Design review of an antibody Fv against PrtN

The site on pyocin activator protein PrtN, from Burkholderiales, posed a mixed chemical problem. Its helices, loops and strand placed aliphatic and aromatic side chains beside amides and carboxylates, so a binder had to cover greasy surface without stranding polar groups away from water. All structures and outcomes described here were computed, and none was tested by experiment.

Target sequence: MSSTIGAQALFEALLSQGYPMVMYLHDPWLQQTLDYKTVKAAHRRRERGNFPPTTPMGKGTAVMLPDLAVWLASKSAAAQADAPSQGVPAHADLPPAPRRRGRPRKGGAI

Starting Fv: VH: QVQLQESGPGLVKPSETLSLTCTVSGGSVLSPSATSGWIRQPPGKGLEWIGSILPNGSLLYNPSLKSRVTISVDTSKNQFSLKMNSMTAADTAVYYCARREYELSADLWLRLPLRRDYWGQGTLVTVSS VL: QSALTQPPSVSGAPGQRVAISCTGSSASIGSIPSVHWYQQLPRTAPKLLIYGNDKRSSGVPDRFSGSQSGTSASLVITGLQPEDEADYFCQSLFIRQILIVFGTGTKVTVL

This is the structural model for those sequences.
Amino acid sequence: MSSTIGAQALFEALLSQGYPMVMYLHDPWLQQTLDYKTVKAAHRRRERGNFPPTTPMGKGTAVMLPDLAVWLASKSAAAQADAPSQGVPAHADLPPAPRRRGRPRKGGAI
Amino acid sequence: QVQLQESGPGLVKPSETLSLTCTVSGGSVLSPSATSGWIRQPPGKGLEWIGSILPNGSLLYNPSLKSRVTISVDTSKNQFSLKMNSMTAADTAVYYCARREYELSADLWLRLPLRRDYWGQGTLVTVSS
Amino acid sequence: QSALTQPPSVSGAPGQRVAISCTGSSASIGSIPSVHWYQQLPRTAPKLLIYGNDKRSSGVPDRFSGSQSGTSASLVITGLQPEDEADYFCQSLFIRQILIVFGTGTKVTVL
């Protein structure tokens, strides 16, 4: 409960800072935020349960910004639980997520 | 092209409320691809973030100012506003409205989320008896 | 206290290299991810120069570059030009505090 309220505020702050909604494991935004350098290092953290939820995408494994916010809030339980929230958009309140271009097989035009 | 223009009084007495308005032209004040907000700069000093309006219309405030700051949106006039209560001499600053736009095409959600900043010219607000 | 500290001023002759540091004191993660840099010419609004630590905004010359490591970020100007004389501010998000923070600012003087 408390981390969800902090997660809503953190999601809004990350979005206002210009974070992308979808971040591949090789994206610098994610690597710098979570302090890892290689996709292999990210997978090792996933195996140990020390990484945000991931989603398979056509171009690789990705982290969604709302899931990053929830995960970060859960790791900073002391502070984020008290952060005020002004209303957090659900995934449905955000611009439509991009449709995966590369479904399990590579597909057509951009 | 998007332009921002601050308007409001340049002089406020101590303990009174500052009221500023930012008029947006060349784009909608609320947009799924934009975050807007207020930043201030005391003379000769650095920038301080006051608060933001997020793409869905929700508000995010600087925690140190939140108790006395209200940001609002008027879509019919394409404006957003700042009210700051209990002004003191320490609140003397140039007040900027600003807007940050993102690219929202399906492919660009993955690559180029941040595209442009727009700033108003700033308005000096002096708090003086 | 949560701040992004920059040197108050740096100077260089035309053609020289100057570097501006931006150092965070966040206790929550010990790093300042996603640093943006702004240029502010005299009596004008700030202008986005570098975003996401190292990406140049449209129209920014390649003599401007940014980097980030741990709790610190750096803006480097090579081939310093007279028009680069301005105030420069870093900006980041302190995640634990959910706070958008600007740096203290650095005046670059071209000698």
């Amino acid at each position: 409960m408390s981390s969800t309220i902090g997660a809503q505020a953190l999601f809004e702050a990350l979005l206002s800072q210009g974070y992308p909604m979808v971040m591949y494991l090789h994206d610098p935004w994610l690597q710098q935020t979570l302090d890892y350098k290689t996709v292999k290092a990210a997978h090792r953290r996933r195996e140990r349960g020390n990484f945000p939820p991931t989603t398979p995408m056509g171009k690789g494994t990705a982290v969604m910004l709302p899931d990053l916010a929830v995960w970060l809030a859960s790791k900073s339980a002391a502070a984020q639980a008290d952060a005020p929230s002004q209303g957090v958009p659900a995934h449905a309140d955000l611009p439509p997520a991009p449709r995966r271009r590369g479904r399990p097989r590579k597909g057509g035009a951009i | 092209q998007v332009q921002l223009q601050e308007s409001g009084p340049g002089l406020v007495k101590p303990s009174e409320t500052l009221s500023l308005t930012c008029t947006v032209s060349g784009g909608s004040v609320l947009s799924p691809s934009a975050t807007s907000g207020w930043i201030r700069q005391p003379p000769g000093k650095g920038l301080e973030w006051i608060g933001s309006i997020l793409p869905n219309g929700s508000l995010l405030y600087n925690p140190s100012l939140k108790s006395r700051v209200t940001i609002s949106v008027d879509t019919s006039k394409n404006q957003f506003s700042l009210k700051m209560n209990s002004m003191t001499a320490a609140d003397t600053a140039v007040y900027y409205c600003a807007r940050r736009e993102y690219e929202l095409s399906a492919d660009l959600w993955l690559r180029l989320p941040l595209r442009r900043d727009y700033w108003g010219q700033g308005t000096l607000v002096t708090v003086s008896s | 206290q949560s701040a992004l500290t920059q040197p108050p001023s740096v100077s260089g002759a035309p053609g020289q290299r100057v570097a501006i540091s931006c150092t965070g004191s966040s206790a929550s993660i010990g790093s300042i991810p996603s640093v943006h840099w702004y240029q502010q010419l005299p009596r004008t609004a700030p202008k986005l120069l570098i975003y996401g630590n190292d990406k140049r905004s449209s129209g920014v010359p390649d003599r401007f570059s940014g980097s980030q490591s741990g709790t610190s970020a750096s803006l480097v100007i090579t081939g310093l030009q007279p028009e680069d004389e301005a105030d420069y501010f870093c900006q980041s998000l302190f995640i634990r505090q959910i706070l958008i923070v600007f740096g203290t600012g650095t005046k670059v003087t071209v000698l």

Numbering runs sequentially along each chain, rather than by an antibody scheme. Binder residues are marked VH or VL, and all others belong to the target.

The first variant combined VH L54K, VH L60K and VL H36Y, and predicted affinity fell sharply against the starting design, which remained the baseline. The two CDR-H2 leucines had rested on target E12 and A13, while VL H36 had hydrogen-bonded to Q17, including its backbone. No reliable pose emerged. Any attraction between lysine and E12 was apparently insufficient to offset disturbed packing or hydrogen bonding.

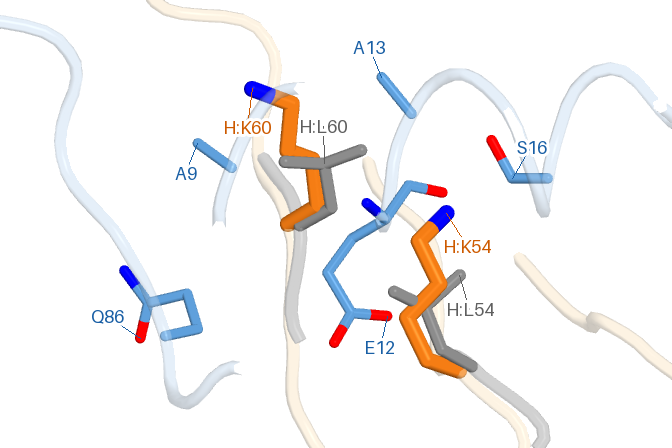
VH L54K and VH L60K near target E12, A13 and S16, with old side chains gray, new ones orange and target residues blue. Each close-up shows one of several predicted models, with close polar atoms joined by dashes; the discussion ignores those that don't recur across predictions.

The binder bearing VH L60F and VH D107Y was predicted to underperform the baseline by a wide margin. VH L60 had lain against A13, and VH D107 in CDR-H3 had formed a salt bridge with R101. The variant could not be placed with confidence, leaving both crowding by the rings and the lost charge as possible causes.

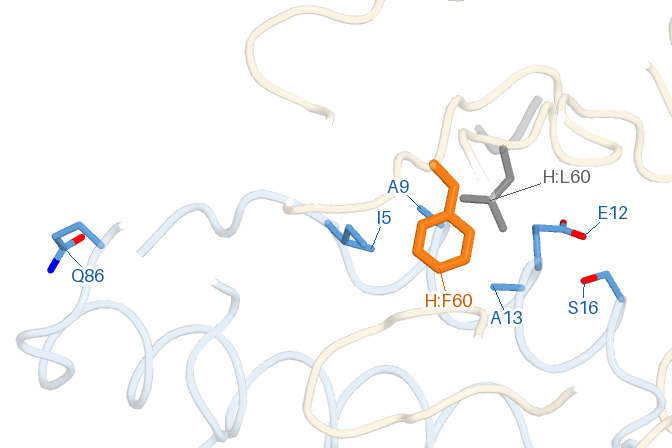
VH L60F beside target A9, E12 and A13.

The computed consequence of VH N56S with VH W109S was weakened binding. VH N56 had only grazed E12, whereas VH W109 had covered M21 and P98. In this setting, the missing indole may have gone uncompensated, but the pose was too uncertain to tell.

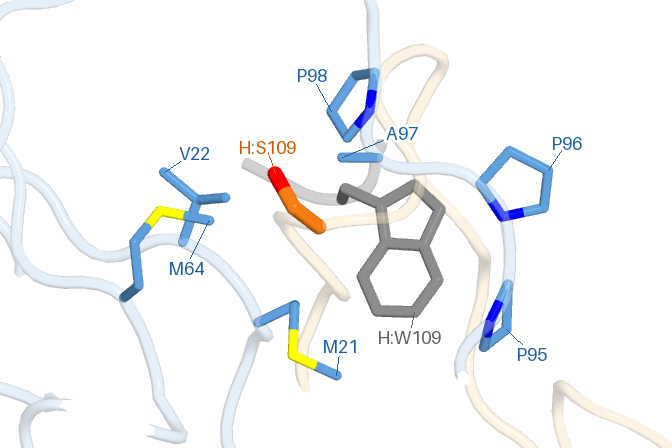
VH W109S near target M21, V22 and P98.

Following VH Y102F and VH D107E, predicted affinity was maintained. VH Y102 had hydrogen-bonded to the L15 backbone and touched G18, but phenylalanine merely brushed S16 in a shifted pose. Glutamate kept the charge yet lost the R101 salt bridge. Neither polar contact therefore seemed essential. The baseline stayed unchanged.

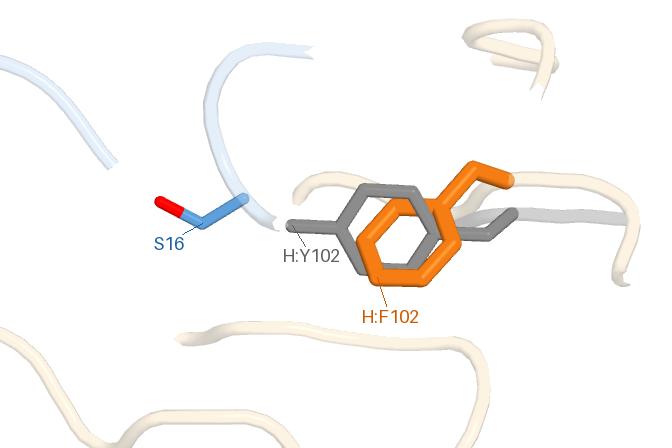
VH Y102F beside target S16.

A variant carrying VH L54N and VL I95R fell far short of the baseline in predicted binding. VH L54 had contacted E12, and VL I95 in CDR-L3 had nestled against L10 and L72. No dependable pose remained. A charged guanidinium would plausibly suit those target leucines poorly, although the asparagine could also have contributed.

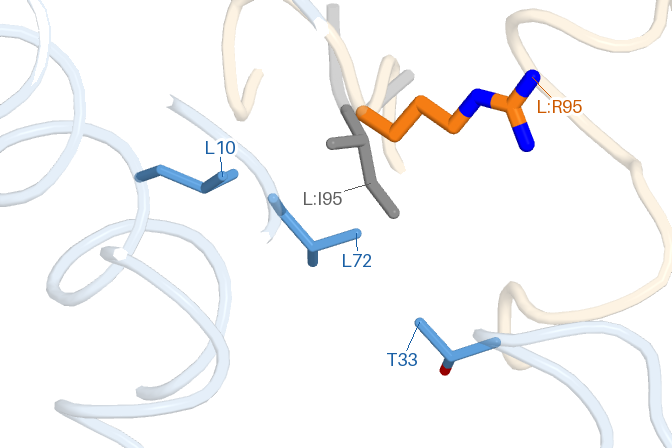
VL I95R near target L10, T33 and L72.

VH L59S with VL S31L resulted in preserved binding in the model. Neither residue at VH 59 held a steady contact, and VL 31 exchanged a glancing touch on Q32 for one on T33. As the pose moved, VL P33 reached Y19 and VH W109 left M21. Both substituted positions looked peripheral, and neither change was kept.

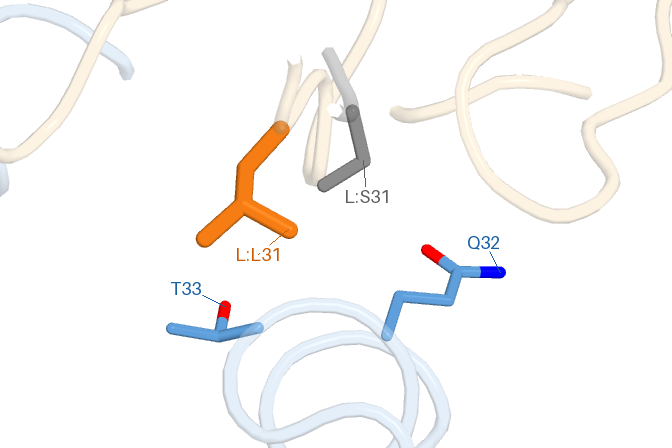
VL S31L beside target Q32 and T33.

With VH Y102H, VH P113F and VL L93S, expected affinity decreased greatly. VH Y102 had engaged L15 and G18, VH P113 had skimmed G18 and W29, and VL L93 had sat against A13, L14 and Q17. The new contacts were unresolved. Serine may have left a gap against the helix, or replacing proline may have reshaped CDR-H3.

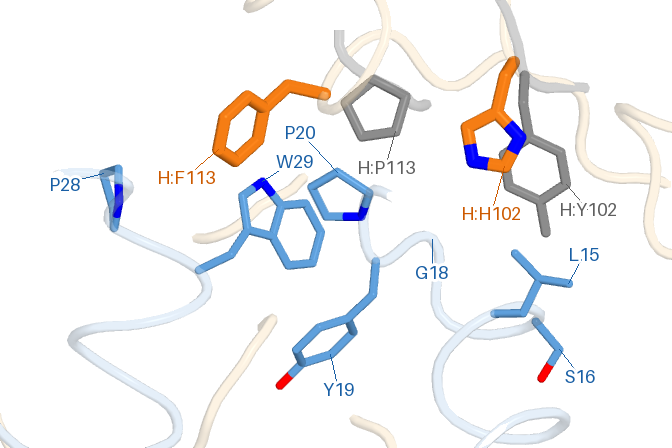
VH Y102H and VH P113F near target L15, G18 and W29.

The Fv bearing VH D107F and VL Q91Y badly underperformed the baseline in the predictions. The original residues had paired with R101 and Q17, respectively, and the variant found no convincing pose. Since losing the salt bridge had been tolerated earlier, suspicion fell on the added rings, particularly a tyrosine replacing a hydrogen-bond partner of Q17.

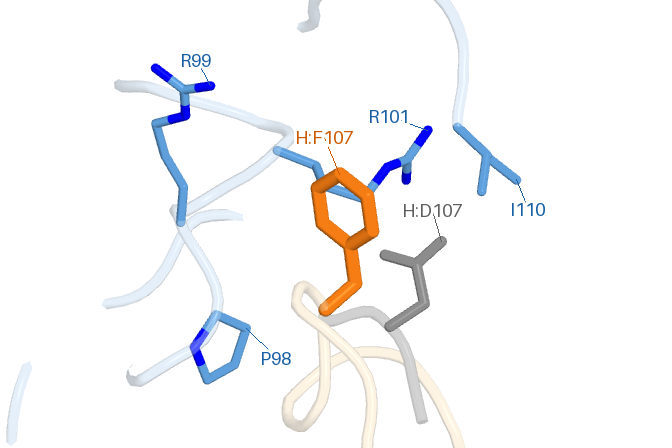
VH D107F near target P98, R99 and R101.

The modelled consequence of VL L93F and VL I100W was much weaker binding. VL L93 had fitted against the helix bearing A13 and Q17, while VL I100 had scarcely reached S16. Two larger side chains may have overfilled this part of the interface, though no trustworthy pose was available to confirm it.

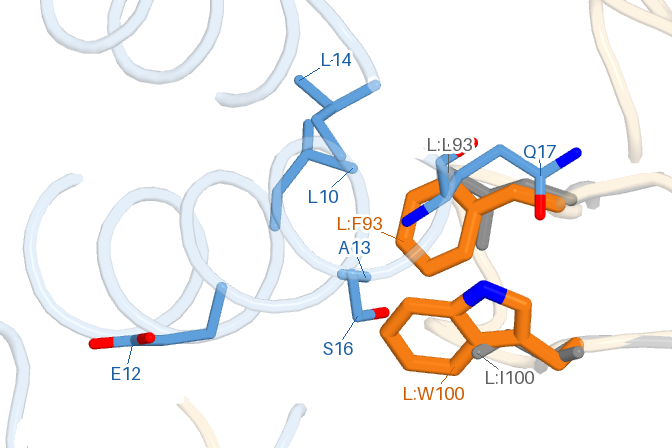
VL L93F and VL I100W beside target A13, L14, S16 and Q17.

After VL S34F and VL I100N, predicted affinity held level. In CDR-L1, phenylalanine kept serine's contacts with Y19 and W29 and added G18 and P20, but lost the backbone hydrogen bond to Q17. Asparagine replaced a faint S16 contact with its own hydrogen bond to Q17. Gains and losses in the shifted pose apparently cancelled, and the baseline stood.

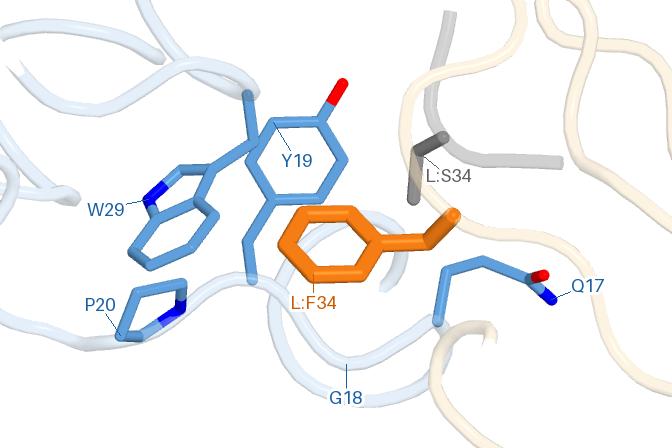
VL S34F among target G18, Y19, P20 and W29.

The binder bearing VH L110F and VL Q91N was predicted to underperform the baseline. VH L110 had leaned on V22, and VL Q91 had hydrogen-bonded to Q17. The pose became uncertain. The shorter amide may have failed to reach Q17, or the ring may have fitted poorly against the strand. Neither substitution was kept.

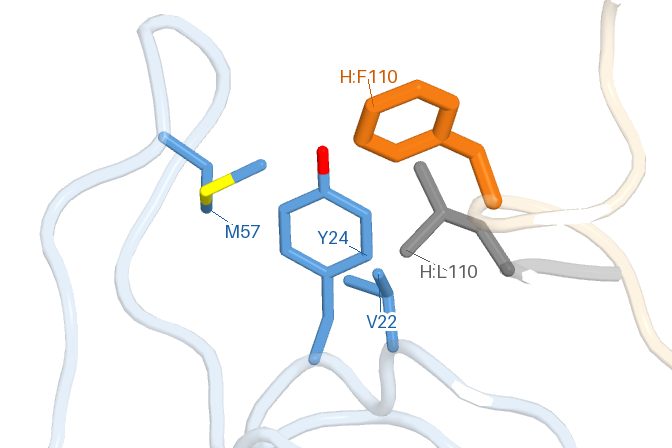
VH L110F near target V22, Y24 and M57.

The computed result of VH A106S and VL S34V was strengthened binding, and this variant became the baseline. VH 106 had no steady contact before or after. Valine retained the backbone hydrogen bond to Q17 and the contacts with Y19 and W29, while also packing against Q17. A compact hydrophobe plausibly suited this aromatic patch, although its effect was not isolated. The pose also shifted, bringing VH L112 onto W29 and breaking the hydrogen bonds from VH Y102 to L15 and VL N53 to Q32.

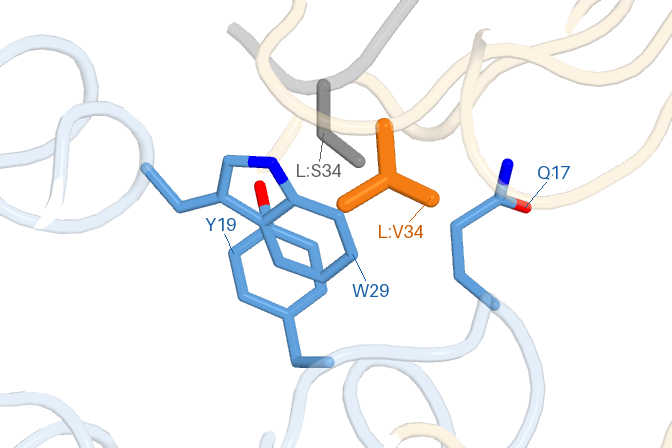
VL S34V beside target Q17, Y19 and W29.

Following VH L54F, VH W109S and VL P33G, predicted affinity increased over the new baseline, and all three were carried forward. VH 54 moved from A9 and E12 to cover E12, A13 and S16, where the small alanine and serine plausibly left room for a ring. VL G33 traded proline's packing on Y19, Q32 and T33 for a backbone hydrogen bond to Q32. VH 109 left M21, P96 and P98 for V22 and Y24. The shifted pose also let VH L108 form a backbone-to-backbone hydrogen bond with V22 and brought VH R111 onto P20, while VH L110 released V22. VH W109S had earlier been part of a predicted loss, so its effect may have depended on the accompanying substitutions.

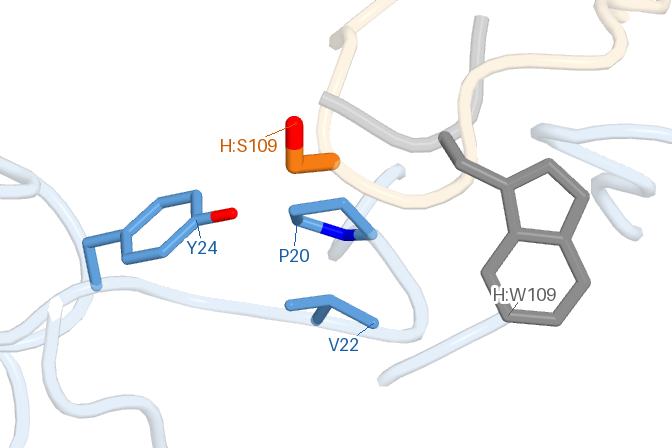
VH W109S near target P20, V22 and Y24.

The Fv bearing VH L110S and VH L112P outperformed that baseline in the predictions, and both substitutions were kept. VH 110 only brushed P20 as either residue. VH L112 had by then no steady contact, whereas proline settled against G18. Proline may have stiffened CDR-H3 while serine removed underused hydrophobic surface, but their contributions were not separated.

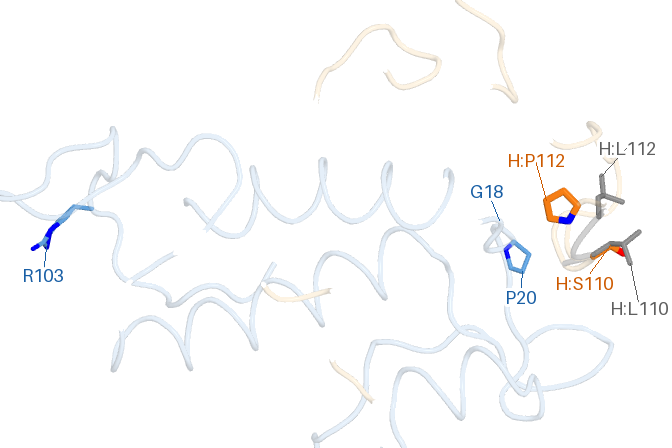
VH L112P and VH L110S near target G18 and P20.

This last variant was the best overall, with a confidently modelled interface and far better predicted binding than the start. It carried VH L54F, A106S, W109S, L110S and L112P, together with VL P33G and S34V.

Final Fv: VH: QVQLQESGPGLVKPSETLSLTCTVSGGSVLSPSATSGWIRQPPGKGLEWIGSIFPNGSLLYNPSLKSRVTISVDTSKNQFSLKMNSMTAADTAVYYCARREYELSSDLSSRPPLRRDYWGQGTLVTVSS VL: QSALTQPPSVSGAPGQRVAISCTGSSASIGSIGVVHWYQQLPRTAPKLLIYGNDKRSSGVPDRFSGSQSGTSASLVITGLQPEDEADYFCQSLFIRQILIVFGTGTKVTVL

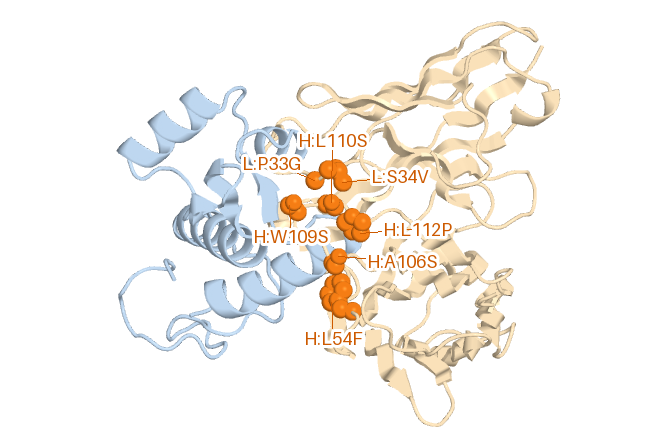
The final complex, with the target pale blue, the binder pale orange and side chains differing from the start as orange spheres.

Overall, the predictions favored polar partners for target Q17 at VL H36 and VL Q91, flanked by aliphatic packing: VL L93 on A13 and L14, VL I95 and VL I98 around L10, and VL V34 on Y19 and W29. They favored a design with an aromatic VH 54 on the helix, a hydrogen bond to E12 from VH N56, and hydrogen bonds to Q32 from VL G33, VL N53 and VL Q68. The preferred CDR-H3 paired the VH L108 backbone with M21 and V22, kept VH 109 and VH 110 small, bridged VH R111 to D27 and set VH P112 on G18. The predictions disfavored combinations that replaced VL H36 or VL Q91, resized VL L93, or put positive charge at VH 54, VH 60 or VL 95, although none of these substitutions was examined alone.